The starting design is a 75-residue minibinder set against the res subunit of a bacterial type III restriction enzyme, or possibly one domain of it. Every structure and binding effect described here is calculated, and none is measured.

Target sequence: MPEKEASFTEDFEKIDGIAKNVYEEFYNRKQYLGKENEEKFIKFLESQKNIIWWHKQDDSGRNTFAIEYFDTQEKKSRLFYPDFIIKTKDKIFLLDPKNDITAKSKETADKNNALQKWIKKNLSKYDFEIIGGIVIEKYPSWIINKKDNYVYENEKDWKLLEI

Starting binder: MRLTEAERRVERKALKNPGINIGLARIPVPKDFSPEEKIDFVQILIRLVADDLTPEEVEAARRLAARYVEARERR

This is the structural model for those sequences.
């Protein structure tokens, strides 16, 4: 166990009412930007019948899946780790929930554009379908943008998230 | 146990991604899953991060995942 893992329980709390996470007991960081929005998304996931498991990639440096993107503002390559990897019978979802403020950012556009390009490039490599995108809340559900030219304001690009 | 050449290539490709640690017991292995489901979960993570897998290497990813699950559960 890496030496920083000793503080793991102090910065984390067990989340009740979780049945479909890859772990039997789900521990999440106690405080971080966007936690409330993410908790709403987790509640949505837990209500979906088709989910076999969901896995949250955390920011402790143990992320398992990354996509390289070019940050057009900083002019350098960076890594994007979608927050959620979700398995149904025949599909893998790579989803990143955002609030409306972060969903408008250029960084989000760069990330989603790279994600869609990666998905198109890798479609034939898997015996499961890969679906990915930025998701935002549209009460009482969520909507997804799967466009490879991400423009937040294009309302027709946002579709109901169906899992 | 000795890895095949294909398994070594899969592991090396996956380790290029800084978020995966195939050689450690840190990859989450669900407690309630059947053995097959545990292997499927781990091999999906491996296949997502390992770039340019050949058909032989796709098959090897499943065997590598099985080795990882078995090693984790012997604790």
């Amino acid at each position: 166990m890496p030496e920083k893992e000793a503080s793991f329980t102090e910065d984390f709390e067990k989340i009740d009412g979780i049945a479909k996470n890859v772990y039997e007991e789900f521990y999440n960081r106690k405080q971080y930007l966007g936690k409330e929005n993410e908790e709403k998304f987790i509640k949505f996931l837990e209500s979906q019948k088709n989910i076999i498991w969901w896995h949250k990639q955390d920011d402790s440096g143990r992320n398992t899946f990354a996509i390289e993107y070019f940050d057009t503002q900083e002019k350098k390559s960076r890594l994007f780790y979608p927050d959620f990897i979700i398995k149904t019978k025949d599909k893998i979802f790579l989803l990143d929930p955002k609030n409306d403020i972060t969903a408008k950012s250029k960084e989000t556009a760069d990330k989603n554009n790279a994600l869609q390009k990666w998905i198109k490039k890798n479609l034939s490599k898997y015996d499961f379908e890969i679906i990915g995108g930025i998701v935002i809340e549209k009460y009482p559900s969520w909507i997804i943008n799967k466009k490879d030219n991400y423009v937040y304001e294009n309302e027709k690009d946002w579709k109901l998230l169906e899992i | 146990m000795r890895l095949t050449e294909a398994e070594r290539r899969v592991e090396r490709k996956a380790l290029k991604n800084p978020g995966i640690n195939i050689g450690l017991a840190r990859i989450p292995v669900p407690k309630d899953f059947s053995p097959e489901e545990k292997i499927d979960f781990v091999q999906i993570l491996i296949r997502l991060v390992a770039d340019d897998l050949t058909p032989e290497e796709v098959e090897a990813a499943r065997r590598l995942a099985a080795r990882y699950v078995e090693a984790r559960e012997r604790r």

The binder's second helix lays Phe41, Ile44, Leu48 and Val49 across a largely nonpolar target surface that includes Trp53, Phe65, Ile92 and Phe128. The loop before this helix runs past target residues 22 to 24, 63, 64 and 79. Near the helix's far end, binder Arg47 and Asp52 form salt bridges with target Asp127 and Lys125. Each candidate is compared with the incumbent, the best design so far.

## Histidine at 32

Binder Asp32, in the loop, rests against the target's similarly charged Glu24. What does D32H do?

The replacement is predicted to be advantageous, and this candidate becomes the incumbent. His32 hydrogen-bonds to the backbone of target Asn21 and lies along Val22, Tyr23 and Glu24. It probably both relieves repulsion and fills more space.

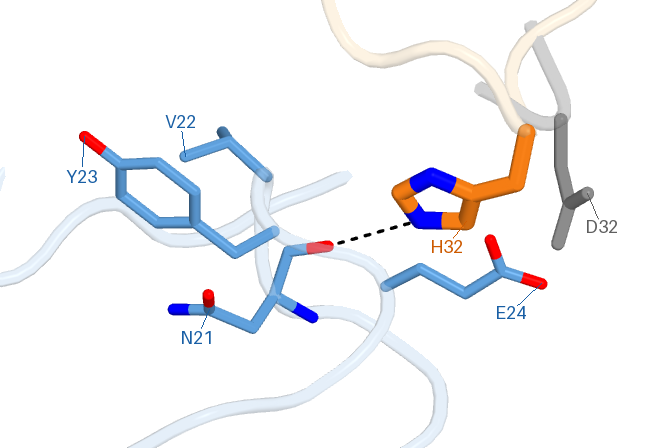
D32H beside target Asn21, Val22, Tyr23 and Glu24, with the old side chain gray, the new one orange and target residues blue. In every panel, a dashed line is a polar contact in that particular model; the text goes by what most predictions agree on, which may be fewer bonds.

## Glutamate at 51

Just past the helix, binder Asp51 hydrogen-bonds to target Trp118. Does lengthening it with D51E matter?

This is predicted to be tolerated, and the incumbent stays. Glu51 keeps the bond and also leans on Trp118, apparently to little effect.

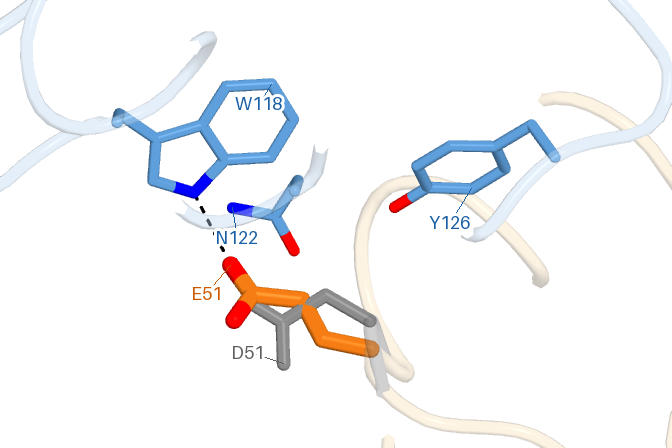
D51E with target Trp118, Asn122 and Tyr126.

## Aspartate at 48

Leu48 on the binder's helix touches target Phe65 and Tyr126. How does L48D fare?

It is predicted to be severely damaging and is dropped. No reliable bound arrangement emerges, plausibly because burying a charge among nonpolar side chains is costly.

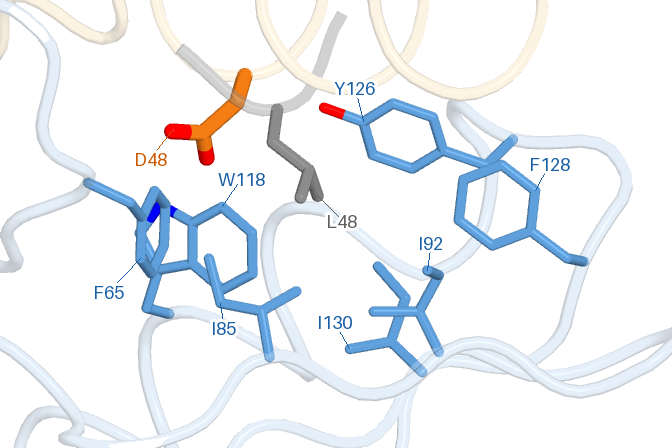
L48D with target residues including Phe65, Ile85, Tyr126 and Phe128.

## Serine at 41

Earlier in that helix, binder Phe41 sits against target Val22 and Trp53. What follows from F41S?

Heavy damage is predicted, so Phe41 remains. The binder's position becomes uncertain, suggesting that a small polar group cannot cover the surface the ring did.

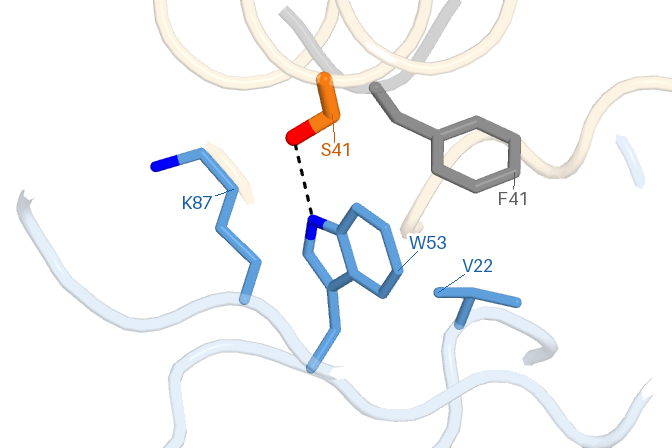
F41S with target Val22, Trp53 and Lys87.

## Serine at 32

Binder His32 spans target Asn21 to Glu24. What happens with the smaller, uncharged side chain of H32S?

The candidate is set aside, as the change is predicted to be damaging. Ser32 makes no lasting contact. Histidine therefore seems to offer more than the mere absence of negative charge.

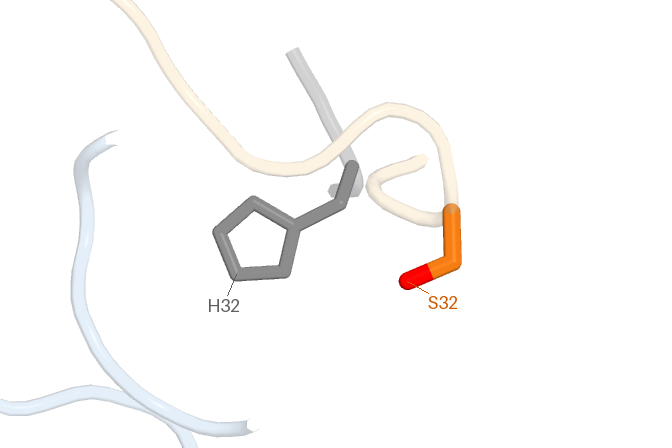
H32S, with the old binder laid onto the new pose and no target residue near enough to draw.

## Leucine at 47

Binder Arg47, on the helix, pairs with target Asp127, touches Tyr126 and hydrogen-bonds to it through the backbone. What is the effect of R47L?

It is predicted to be tolerated, leaving the incumbent in place. Leu47 loses the salt bridge but keeps both Tyr126 interactions, while binder Leu48 shifts from Tyr126 to Ile85. The charge pair appears dispensable.

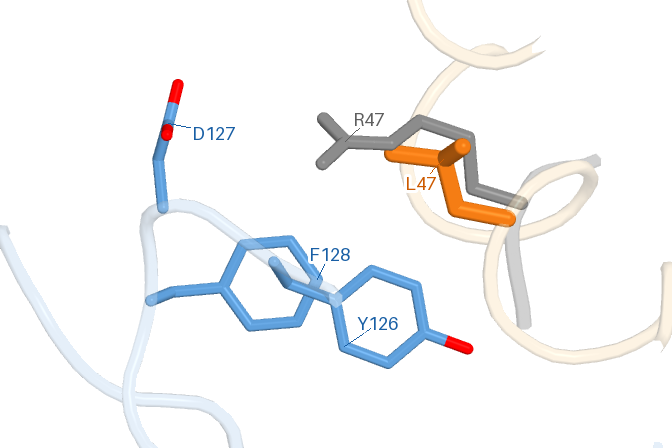
R47L with target Tyr126, Asp127 and Phe128.

## Tryptophan at 51

D51W puts a large ring where binder Asp51 bonds to target Trp118. How does the design respond?

The prediction is essentially unchanged, and Asp51 stays. Trp51 trades the hydrogen bond for nonpolar contact with Trp118, so the site seems to accept quite different chemistry.

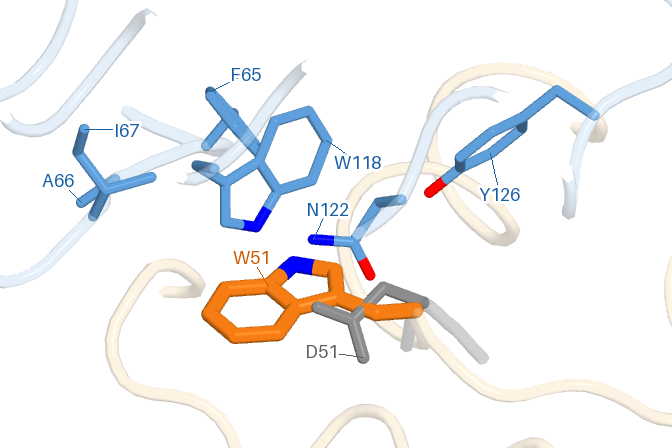
D51W with target residues including Phe65, Trp118, Asn122 and Tyr126.

## Glutamate at 33

In the binder's loop, Phe33 shares target Val22 and Trp53 with Phe41. Where does F33E lead?

This replacement is predicted to be very damaging and is discarded. Glu33 only grazes target Asn21 and Val22, and binder Leu48 loses Tyr126. A carboxylate is probably a poor partner for this hydrophobic patch.

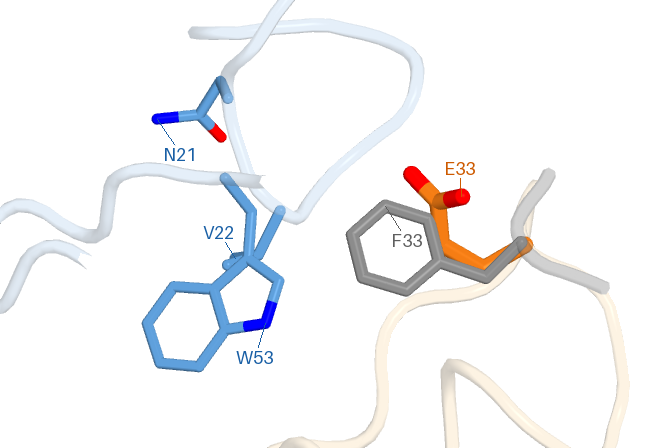
F33E with target Asn21, Val22 and Trp53.

## Leucine at 49

In the incumbent, the helix's Val49 just brushes target Thr64 and Phe65. Does V49L make a difference?

It is predicted to be tolerated, without displacing the incumbent. Leu49 meets Phe65 more fully, and binder Asn17 and Gly19 gain hydrogen bonds to the target backbone, but Leu48 leaves Tyr126. The added contacts bring no clear net gain.

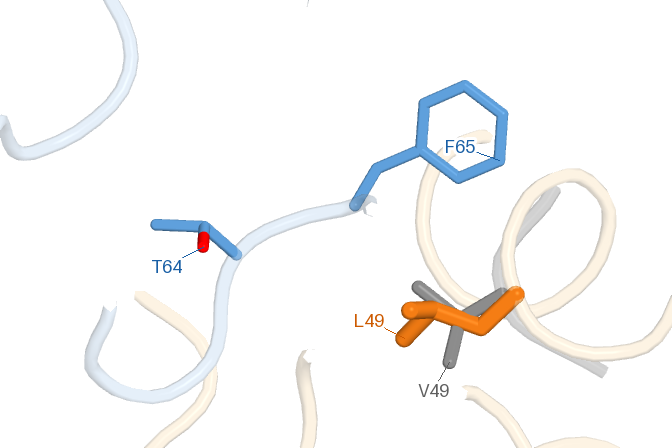
V49L with target Thr64 and Phe65.

## Methionine at 20, alanine at 33

Binder loop residue Ile20 lightly touches target Thr64, while Phe33 covers Val22 and Trp53. What comes of I20M+F33A?

The pair is predicted to be damaging, and neither is kept. Met20 reaches target Asn63, and binder Asn17 and Gly19 gain hydrogen bonds, but Ala33 has no stable partner and Leu48 loses Tyr126. The missing ring is a plausible cause, though this candidate cannot separate the two replacements.

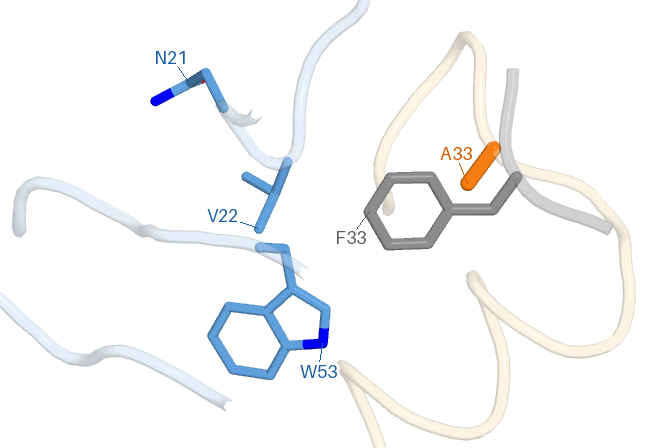
F33A, from I20M+F33A, with target Asn21, Val22 and Trp53.

## Tryptophan at 41

F41W enlarges the binder ring that meets target Val22 and Trp53. What does the extra bulk do?

The incumbent holds, because the replacement is predicted to be damaging. Trp41 keeps both partners and adds target His55. Elsewhere, binder His32 loses Val22, Phe33 gains Asn21, and Leu48 moves from Tyr126 to Ile85. The larger ring may nudge its neighbors out of place.

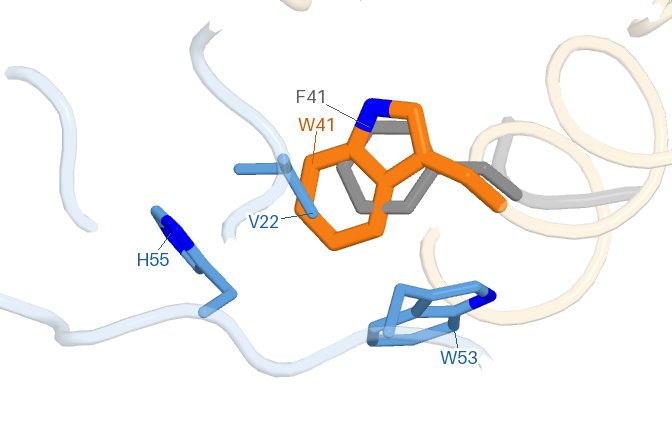
F41W with target Val22, Trp53 and His55.

## Tyrosine at 33

F33Y adds a hydroxyl to the binder's other ring on target Val22 and Trp53. How does that play out?

It is predicted to be damaging, so Phe33 is retained. Tyr33 keeps the same partners, and binder Asn17, Asn21 and His32 gain hydrogen bonds, while Leu48 loses Tyr126. These contacts do not readily explain the result; perhaps the hydroxyl is awkward to accommodate.

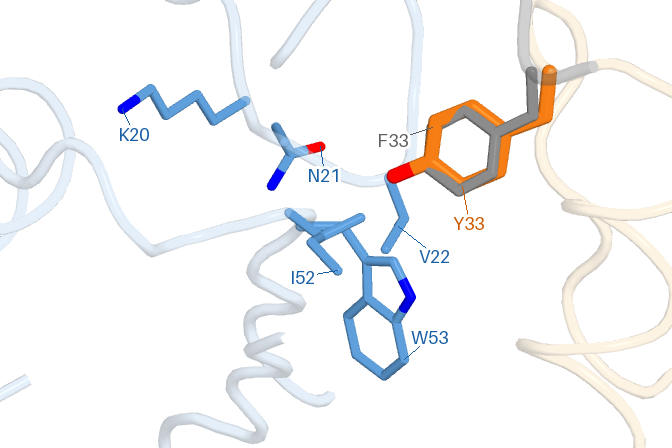
F33Y with target residues including Asn21, Val22 and Trp53.

## Proline at 51

Binder Asp51 still has its hydrogen bond to target Trp118. What does D51P bring?

Proline is predicted to be advantageous and is carried into a new incumbent. Pro51 gives up the bond and rests on target Asn122, while binder Leu48 exchanges Tyr126 for Ile85. Since glutamate and tryptophan changed little, the benefit may come from stiffening the backbone just beyond the helix.

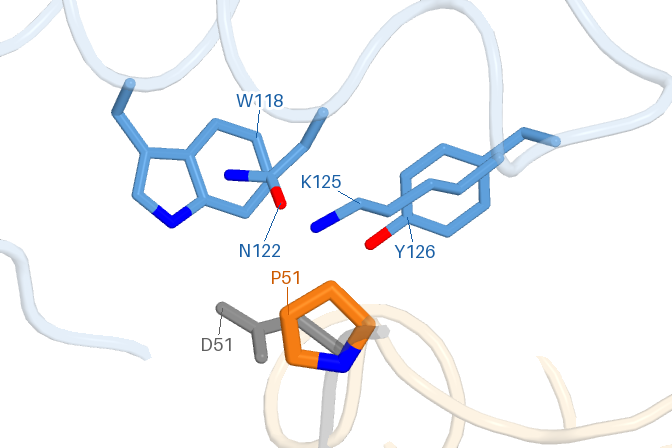
D51P with target Trp118, Asn122, Lys125 and Tyr126.

## Aspartate at 32, alanine at 44

Binder His32 now bonds to the backbones of target Asn21 and Glu24, and Ile44 on the helix nestles against target Trp53, Lys87 and Ile92. What results from H32D+I44A?

Together they are predicted to be strongly damaging, and both are rejected. Asp32 makes no persistent contact and Ala44 scarcely reaches the old partners, although binder Arg47 gains Phe128 and Leu48 a backbone bond to Tyr126. Aspartate already fared worse than histidine at 32, but the alanine's share is unknown.

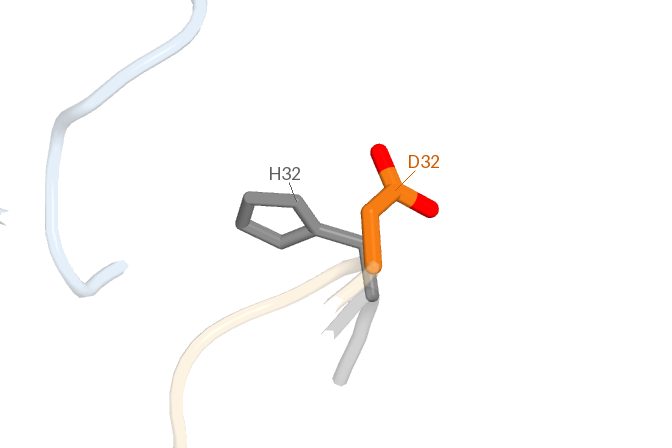
H32D, from H32D+I44A, with the old binder laid onto the new pose and no target residue in drawing range.

## Leucine at 20, glycine at 22

In the binder's loop, Ile20 now touches target Asn63, and Ile22 touches Arg62. How does I20L+I22G compare?

This combination is predicted to be advantageous and becomes the incumbent. Leu20 settles on target Thr64, while Gly22 has no regular partner. Glycine may let the loop sit more comfortably, but the contacts do not explain the gain, and neither replacement can be credited alone.

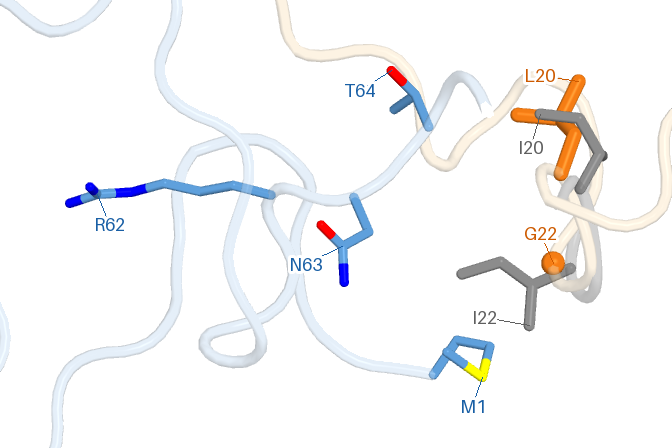
I20L+I22G with target Met1, Arg62, Asn63 and Thr64.

## Lysine at 2

Arg2, near the binder's N-terminus, has no consistent contact with the target. Does R2K register?

It is predicted to be neutral and is not adopted. Lys2 keeps the charge and likewise stays off the target, which probably explains the lack of effect.

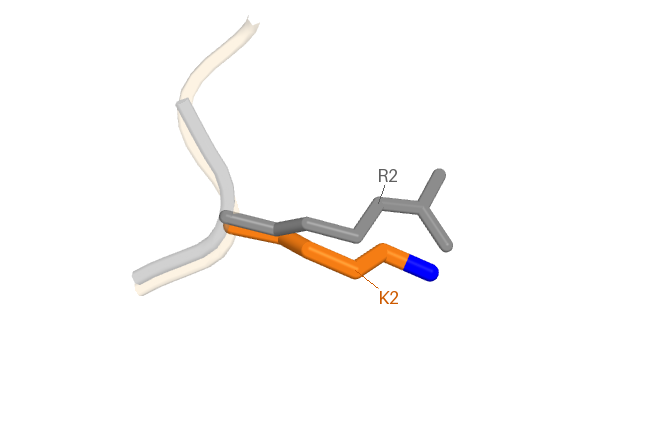
R2K, with no target residue close enough to draw.

## Glutamate at 43

Binder Gln43 is on the second helix but has no steady target partner. What does adding a charge through Q43E do?

The replacement is predicted to be tolerated, and the incumbent stands. Glu43 also stays clear of the target, and a new bond from binder Arg47 to the backbone of target Lys125 appears to matter little.

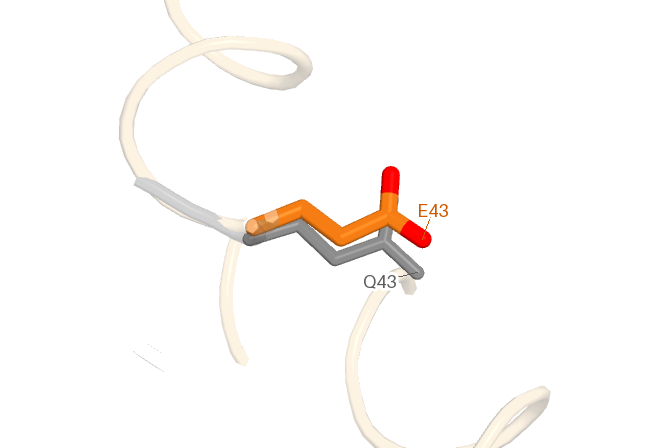
Q43E, with no target residue near enough to show.

## What the predictions favor

The best design carries I20L+I22G+D32H+D51P. It is predicted to be far better than the start, with a confidently modelled interface.

Final binder: MRLTEAERRVERKALKNPGLNGGLARIPVPKHFSPEEKIDFVQILIRLVAPDLTPEEVEAARRLAARYVEARERR

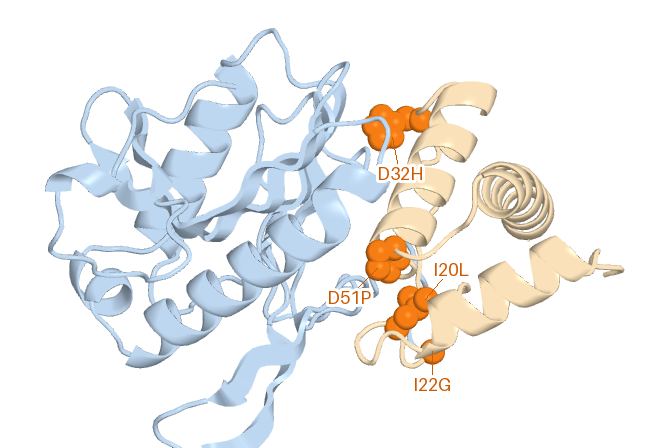
The final complex, with the target pale blue, the binder pale orange and side chains that differ from the start as orange spheres.

The predictions favor a hydrophobic core on the binder: Phe33 and Phe41 over target Val22 and Trp53, and Leu48 against Phe65. Ile44, beside target Trp53, Lys87 and Ile92, belongs to this core too, though it was never varied alone.

Around the core, they favor histidine at binder position 32 to engage target residues 21 to 24, proline at 51 beside target Asn122, and leucine at 20 together with glycine at 22. Binder Asp52 retains its salt bridge to target Lys125, but its value is untested. Positions 2, 43, 47 and 49 each accept the one alternative tried.

The predictions argue against acidic residues at binder positions 32, 33 and 48, and against serine at 32 or 41. Even tyrosine at 33 or tryptophan at 41 fares worse, so this target appears to want a close nonpolar fit more than extra bulk or additional contacts.